Researcher: The target is a putative transcriptional regulator from Staphylococcus, possibly just one domain of it: MRFTDMAVVFDKAQSILNNNHAITESYIPSALEREKFASTFIGNAISMPHGNPKEVLKSHVIVFKHEQGLLWKQNKVKLVFFLAITEADIPIMKKIIHNIADLTENDVDQYLLLDEQVLQKKIMTLIRE

The starting nanobody, numbered sequentially along its chain, is: EVQLVESGGGLVQAGGSLRLSCAASGFTVSSNLMTWYRQAPGKEREWVAAISSGGNTAYADSVKGRFTISRDNSKNTVYLQMNSLKPEDTAVYYCNVKLWDSSGREHEYWGQGTQVTVSS

Co-folded model of the target and the binder:
Amino acid sequence: MRFTDMAVVFDKAQSILNNNHAITESYIPSALEREKFASTFIGNAISMPHGNPKEVLKSHVIVFKHEQGLLWKQNKVKLVFFLAITEADIPIMKKIIHNIADLTENDVDQYLLLDEQVLQKKIMTLIRE
Amino acid sequence: EVQLVESGGGLVQAGGSLRLSCAASGFTVSSNLMTWYRQAPGKEREWVAAISSGGNTAYADSVKGRFTISRDNSKNTVYLQMNSLKPEDTAVYYCNVKLWDSSGREHEYWGQGTQVTVSS
Repeated sequence: MRFTDMAVVFDKAQSILNNNHAITESYIPSALEREKFASTFIGNAISMPHGNPKEVLKSHVIVFKHEQGLLWKQNKVKLVFFLAITEADIPIMKKIIHNIADLTENDVDQYLLLDEQVLQKKIMTLIRE
Repeated sequence: EVQLVESGGGLVQAGGSLRLSCAASGFTVSSNLMTWYRQAPGKEREWVAAISSGGNTAYADSVKGRFTISRDNSKNTVYLQMNSLKPEDTAVYYCNVKLWDSSGREHEYWGQGTQVTVSS
């Protein structure tokens, strides 16, 4: 169950990013290796998986929500911010991480209640601010 | 040169308190996500608590209500106040930060750790 839950997120992220021509075939393997050695869990049921920026062709942020939570190594995660950020966009990466890390437990609970279109708008505002 | 130095560990009886410090150099604590981990003998390293650049805090369920993460920006130091300690809290406690250099490469830094031992 544990690896299957996280693996499903990575498989779905790969499909979405490939359909958008956003990554090379090496990106998802690099993100898995990054997660294997140092989890991207940041607390408040959030994780931020990411890989090698050199394998990203177009920057994307994908959000997965799991209302009951999934096991992310030793932690329960309800929101996954899957980051695919080009080298050119790395200067904004720290800002993105800061804004996501500032989400409170209450914010996460509210994000889980939103339909997809409202959530997408909230995420775009979060990334820009 | 980036360095993290933990201190404040020791032997304490169950129900007692300790305050851990993580003194940082080579980067600004208030500009980064700072995290405490712990590792008990025979177990994998476990996420404990974090404080974001904006001051938002997060805790593992096992320590919520007993531990408080904080920082003093003038001393570039992060703290972990540990109250109502249990034998299960026995571990080496590590401070952690992830930084990106100008080329976009991510570097992860750990301190040497400080031992906390809680006797029953």

Modeller: Each effect described rests on a computed assessment of a predicted complex, so neither structures nor outcomes are measured.

Researcher: Any binding penalty from Ser31→Arg in CDR1 together with Lys98→Arg in CDR3?

Modeller: None; the prediction is a bonus. Ser31 only grazes the target's Lys94 and His98, whereas Arg31 hydrogen-bonds to that histidine through its own backbone. The binder's Arg98, like the lysine, lies against the similarly charged target Arg34, but it adds packing on Ala38 and a hydrogen bond to that residue's backbone. Arginine's broad, donor-rich tip suits exposed backbone carbonyls. Either substitution could be responsible, and both enter the working design.

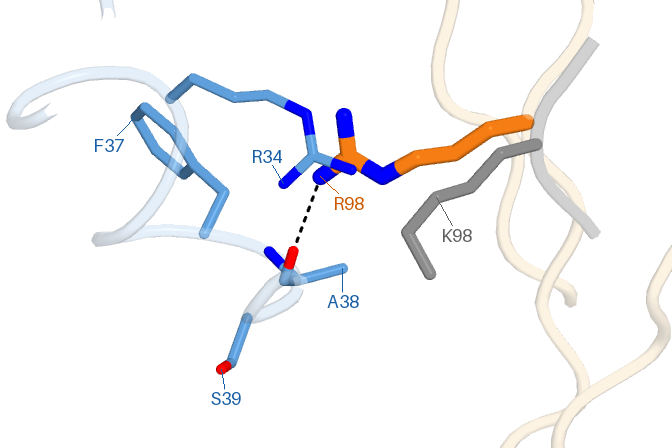
Lys98→Arg beside target Arg34, Phe37, Ala38 and Ser39, with the old side chain gray, the new one orange and target residues blue. In every panel, a dashed line is a polar contact in that particular model; some don't hold up in repeat predictions, and the text doesn't count them.

Researcher: If a mutant with Gly54→Ser and Asn56→Ser in CDR2 were made, would it lose grip on the target?

Modeller: Yes, its predicted grip loosens sharply. In the working design, Gly54's backbone hydrogen-bonds to target Asp102. Asn56 bonds to the backbone of target Ala101 and Leu103, where a helix ends, and rests against Asp102 and Thr104. Serine may be too short to replace it, but the mutant has no reliable placement, and the two effects cannot be separated.

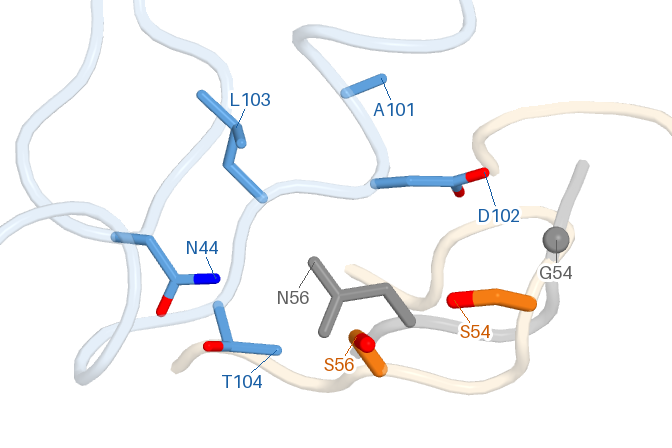
Gly54→Ser and Asn56→Ser near target Ala101, Asp102, Leu103 and Thr104.

Researcher: Is Glu108→Val in CDR3 harmful or helpful to the complex?

Modeller: Helpful, by prediction. The glutamate touches target Ala38 and hydrogen-bonds to its backbone. Valine gives up that bond but nestles against both Ala38 and Phe37. I infer that this nonpolar patch suits a compact hydrophobic group better than a charge. Val108 joins the working design.

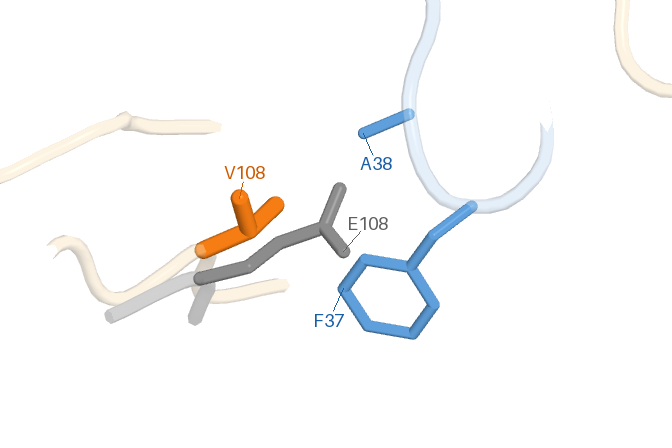
Glu108→Val beside target Phe37 and Ala38.

Researcher: Any binding penalty from Ala50→Ile with Asn56→Leu, both in CDR2?

Modeller: Yes, a large predicted penalty, and the mutant's position on the target is uncertain. The binder's Ala50 just brushes target Ile42, so isoleucine might fill space there or crowd it. Leucine is about asparagine's size, but its side chain cannot hydrogen-bond to the target's backbone. That is a plausible cause, though Ile50 may contribute.

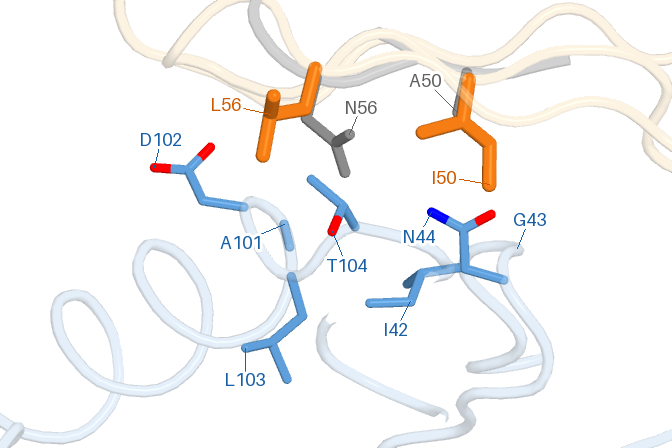
Ala50→Ile and Asn56→Leu laid onto the working design's pose, near target Ile42 to Asn44 and Ala101 to Thr104.

Researcher: Would a mutant with Gly54→Asp and, in CDR3, Gly104→Lys lose grip?

Modeller: Yes, it is expected to hold far more weakly. Asp54 would bring a negative charge close to target Asp102. The binder's Gly104 makes only glancing contact with target Pro53 and Ile90, neither of which offers lysine a charged partner. Both substitutions also remove glycine's backbone freedom. Without a trustworthy pose, these remain possibilities.

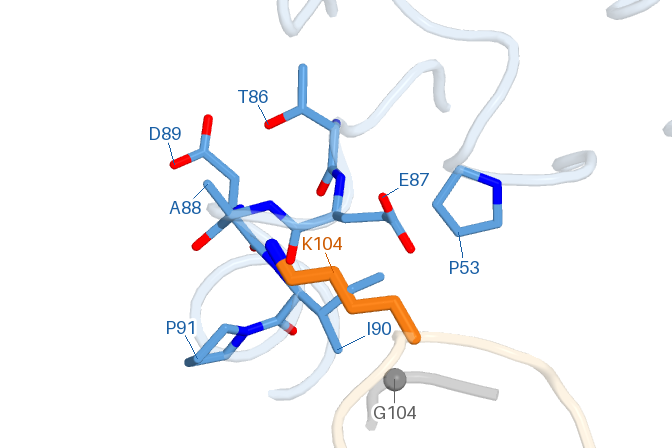
Gly104→Lys laid onto the working design's pose, near target Pro53 and Thr86 to Pro91.

Researcher: Is Asn56→Ile with Trp100→Arg in CDR3 harmful or helpful?

Modeller: Very harmful in the prediction, which yields no dependable arrangement of the complex. Trp100 ordinarily lies against target His50, Lys94 and Ile97. Arginine would replace its broad ring with a positive charge near that lysine, while Ile56 would lack asparagine's bonding amide. Either could be costly.

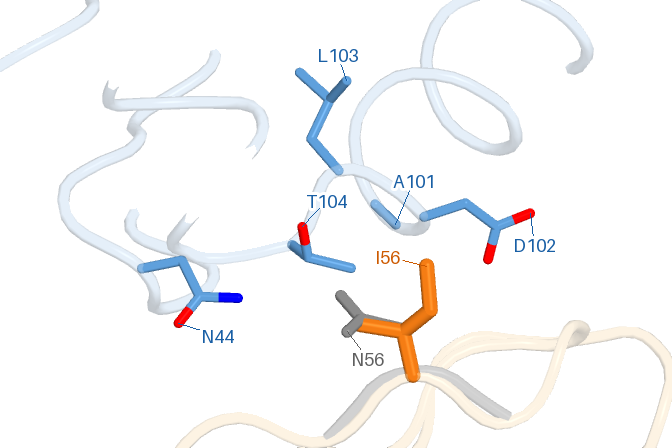
Asn56→Ile laid onto the working design's pose, near target Asn44 and Ala101 to Thr104.

Researcher: Any binding penalty from Gly54→Ser alone?

Modeller: Yes, a heavy computed penalty. Serine still hydrogen-bonds to target Asp102, though no longer through the backbone as glycine does, so the contacts explain little. The loop may need a conformation that glycine adopts most easily. This substitution alone could account for the earlier double-serine result.

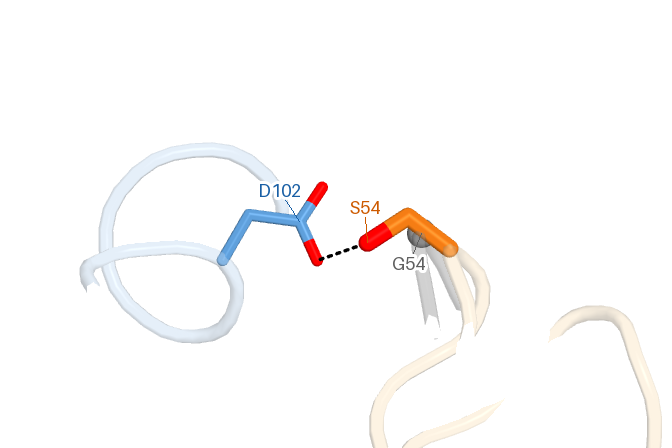
Gly54→Ser beside target Asp102.

Researcher: Would Gly54→Lys with Asp101→Ser in CDR3 loosen the nanobody's grip?

Modeller: Yes, greatly, according to the prediction. Lys54 leans on target Asp102 without a salt bridge, and glycine's hydrogen bond is gone. The binder's Ser52 loses contact with target Ala101, while Asn56 trades its bond to Ala101's backbone for one to Asp102's and stops packing on Asp102. The binder's Ser101 gains a backbone hydrogen bond to target Lys94, which the aspartate only skims. The CDR2 disturbance fits a need for glycine, although this pair does not isolate it.

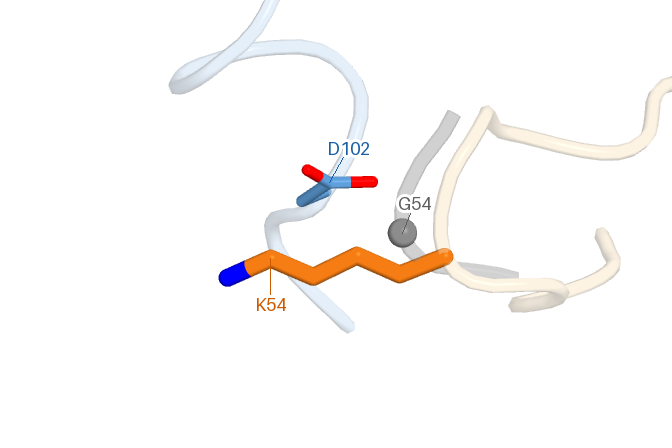
Gly54→Lys beside target Asp102.

Researcher: Is Ser52→Leu in CDR2 with Glu106→Asp in CDR3 harmful or helpful?

Modeller: Strongly harmful, as modelled, with no credible docking position. Ser52 fits against target Ala101 and Asp102 and hydrogen-bonds to the latter; leucine is bulkier and has no hydroxyl. Glu106 packs on target Arg34 and His50, forming a salt bridge with the first and a hydrogen bond with the second. Aspartate keeps the charge but may fall short of them. I cannot apportion the loss.

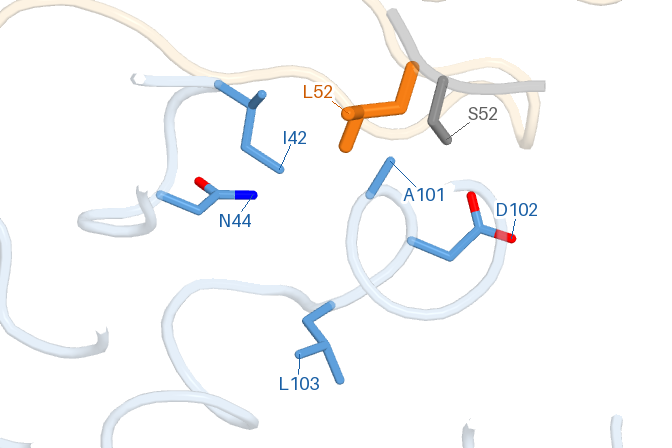
Ser52→Leu near target Ile42, Asn44, Ala101, Asp102 and Leu103.

Researcher: Any binding penalty from Trp100→Glu?

Modeller: Yes, a large one is predicted. Tryptophan's packing on target His50, Lys94 and Ile97 gives way to faint contacts with Ile90, Met93 and Lys94. Glutamate forms no salt bridge with the lysine, and new packing of the binder's Arg98 on target Ala38 does not compensate. This largely hydrophobic helix face seems to need a big nonpolar surface over it.

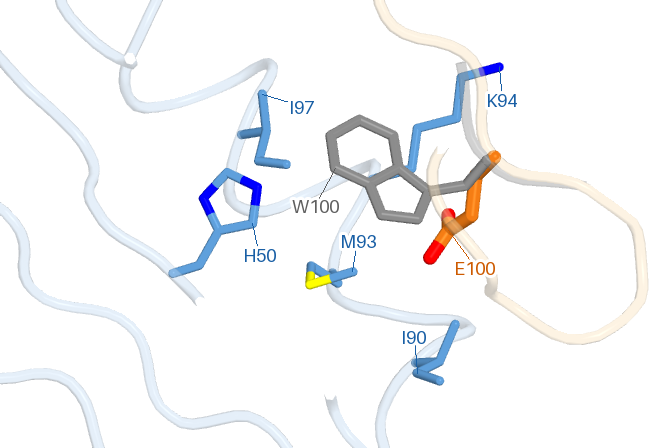
Trp100→Glu among target His50, Ile90, Met93, Lys94 and Ile97.

Researcher: If a mutant with Gly54→Asp and Val108→Asp were made, would it lose grip?

Modeller: Yes, its computed grip is far looser, and its pose is unresolved. Asp54 again replaces the glycine next to target Asp102, and Asp108 puts a charge where valine meets target Phe37 and Ala38. Both run against the preferences seen so far, but their shares are unknown.

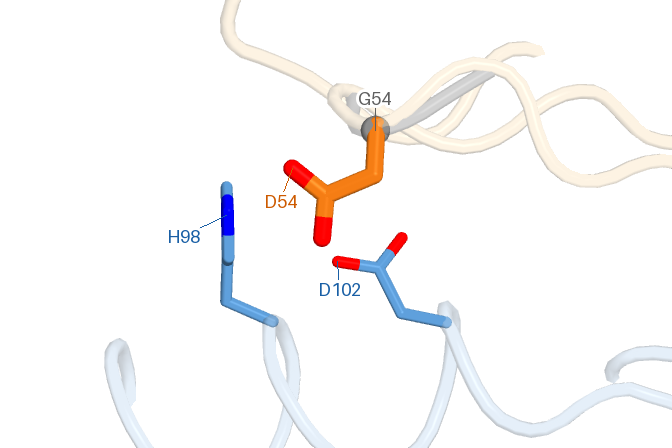
Gly54→Asp laid onto the working design's pose, near target His98 and Asp102.

Researcher: Is Asn56→Ile by itself harmful or helpful?

Modeller: It is predicted to be very harmful. Isoleucine keeps the packing on target Asp102 and Thr104 but loses the hydrogen bonds to the backbone of Ala101 and Leu103. Carbonyls at the end of a helix lack their usual partners, and asparagine's amide can satisfy them. Those bonds probably matter more than filling the space, which also fits the mutants carrying serine or leucine here.

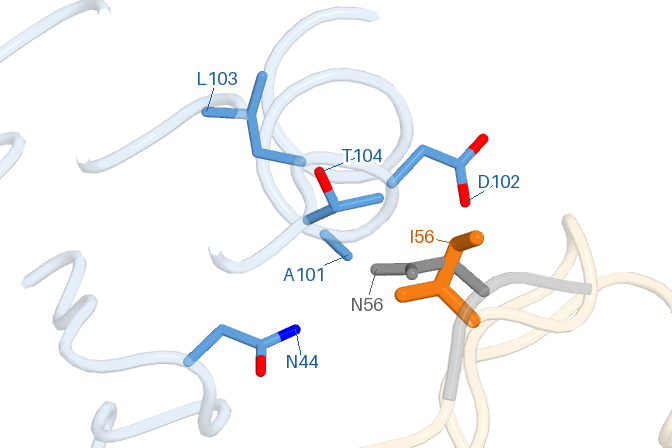
Asn56→Ile near target Asn44 and Ala101 to Thr104.

Researcher: Any binding penalty from Glu106→Leu?

Modeller: Yes, a severe predicted penalty, leaving no convincing pose. Leucine can provide neither the salt bridge to target Arg34 nor the hydrogen bond to His50. Together with the mutant carrying Asp106, this suggests a need for negative charge and perhaps glutamate's full reach.

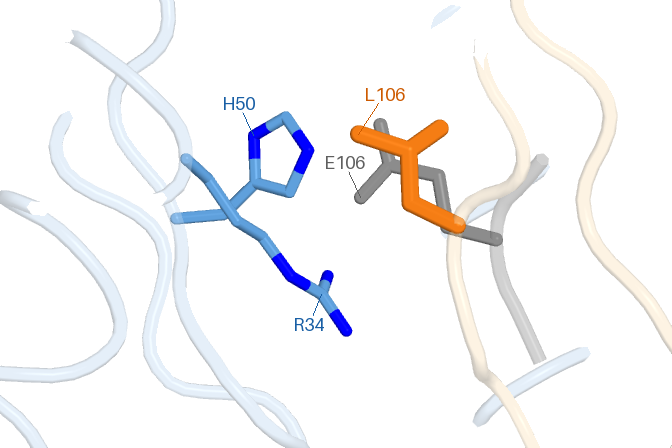
Glu106→Leu beside target Arg34 and His50.

Researcher: Would Ala58→Asn in CDR2 weaken the grip?

Modeller: Yes, the modelled grip loosens, though less drastically. Alanine sits against target Gly43. Asparagine keeps that contact and reaches Asn44, but the binder's Asn56 loses its packing on target Thr104. The larger side chain may nudge that important neighbour out of place.

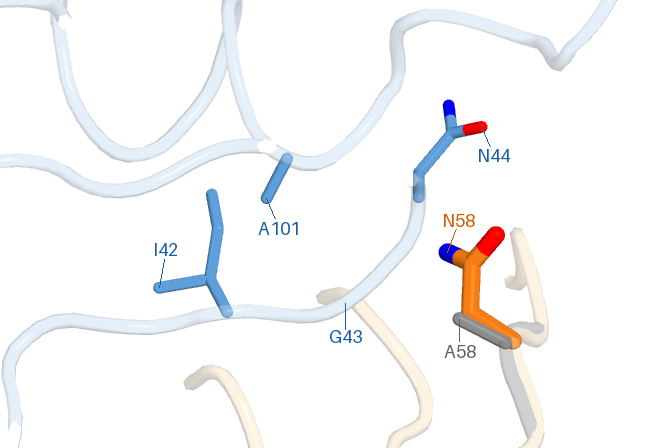
Ala58→Asn near target Ile42, Gly43, Asn44 and Ala101.

Researcher: Is Arg98→Lys with Trp100→Asp harmful or helpful?

Modeller: Very harmful by prediction, and the mutant cannot be placed with assurance. In the working design, Arg98 hydrogen-bonds to the backbone of target Ala38 and Ser39, which lysine may not reproduce. Aspartate removes the ring that covers target His50, Lys94 and Ile97. The Glu100 result suggests that this could suffice, so the cost of Lys98 stays unknown.

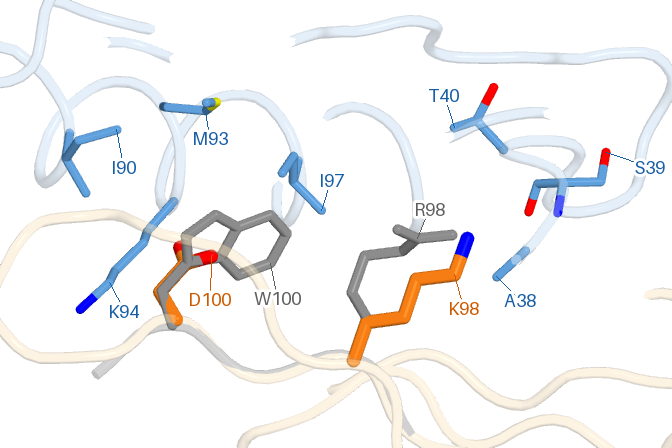
Arg98→Lys and Trp100→Asp laid onto the working design's pose, near target Ala38 to Thr40, Ile90, Met93, Lys94 and Ile97.

Researcher: Which design comes out best overall?

Modeller: The one carrying Ser31→Arg, Lys98→Arg and Glu108→Val. It is predicted to bind far better than the start, with moderate confidence in its interface. Its sequence is: EVQLVESGGGLVQAGGSLRLSCAASGFTVSRNLMTWYRQAPGKEREWVAAISSGGNTAYADSVKGRFTISRDNSKNTVYLQMNSLKPEDTAVYYCNVRLWDSSGREHVYWGQGTQVTVSS

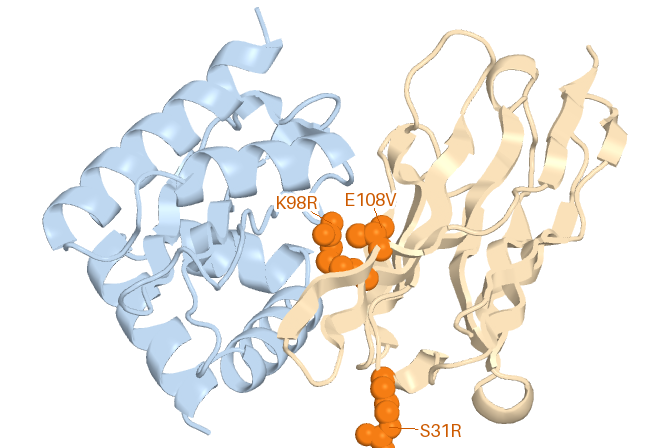
The whole final complex, with the target pale blue, the binder pale orange and side chains that differ from the start as orange spheres.

Researcher: What does this target want from a binder?

Modeller: Around the target's Ala101 to Thr104, the predictions favor a close-fitting, polar CDR2, with glycine at 54 and asparagine at 56 bonding to the exposed backbone. Alanine is preferred at 58 against target Gly43. Ser52 bonds to target Asp102, though it is never varied alone.

In CDR3, they favor tryptophan at 100 over target His50, Lys94 and Ile97, glutamate at 106 for Arg34 and His50, and a compact hydrophobe such as valine at 108 for Phe37 and Ala38. Arg98 supplies bonds to the target's backbone, but its benefit is not separated from Arg31's, which has no notable contact in the final model. The binder's Leu33 and Trp47 against target Ile42, Ser53 bonding to His98, and Lys64 pairing with Glu105 also support the modelled interface, but are untested.

The predictions argue against adding a side chain at 54, enlarging 58, putting hydrophobes at 56 or 106, and placing charges at 100 or 108.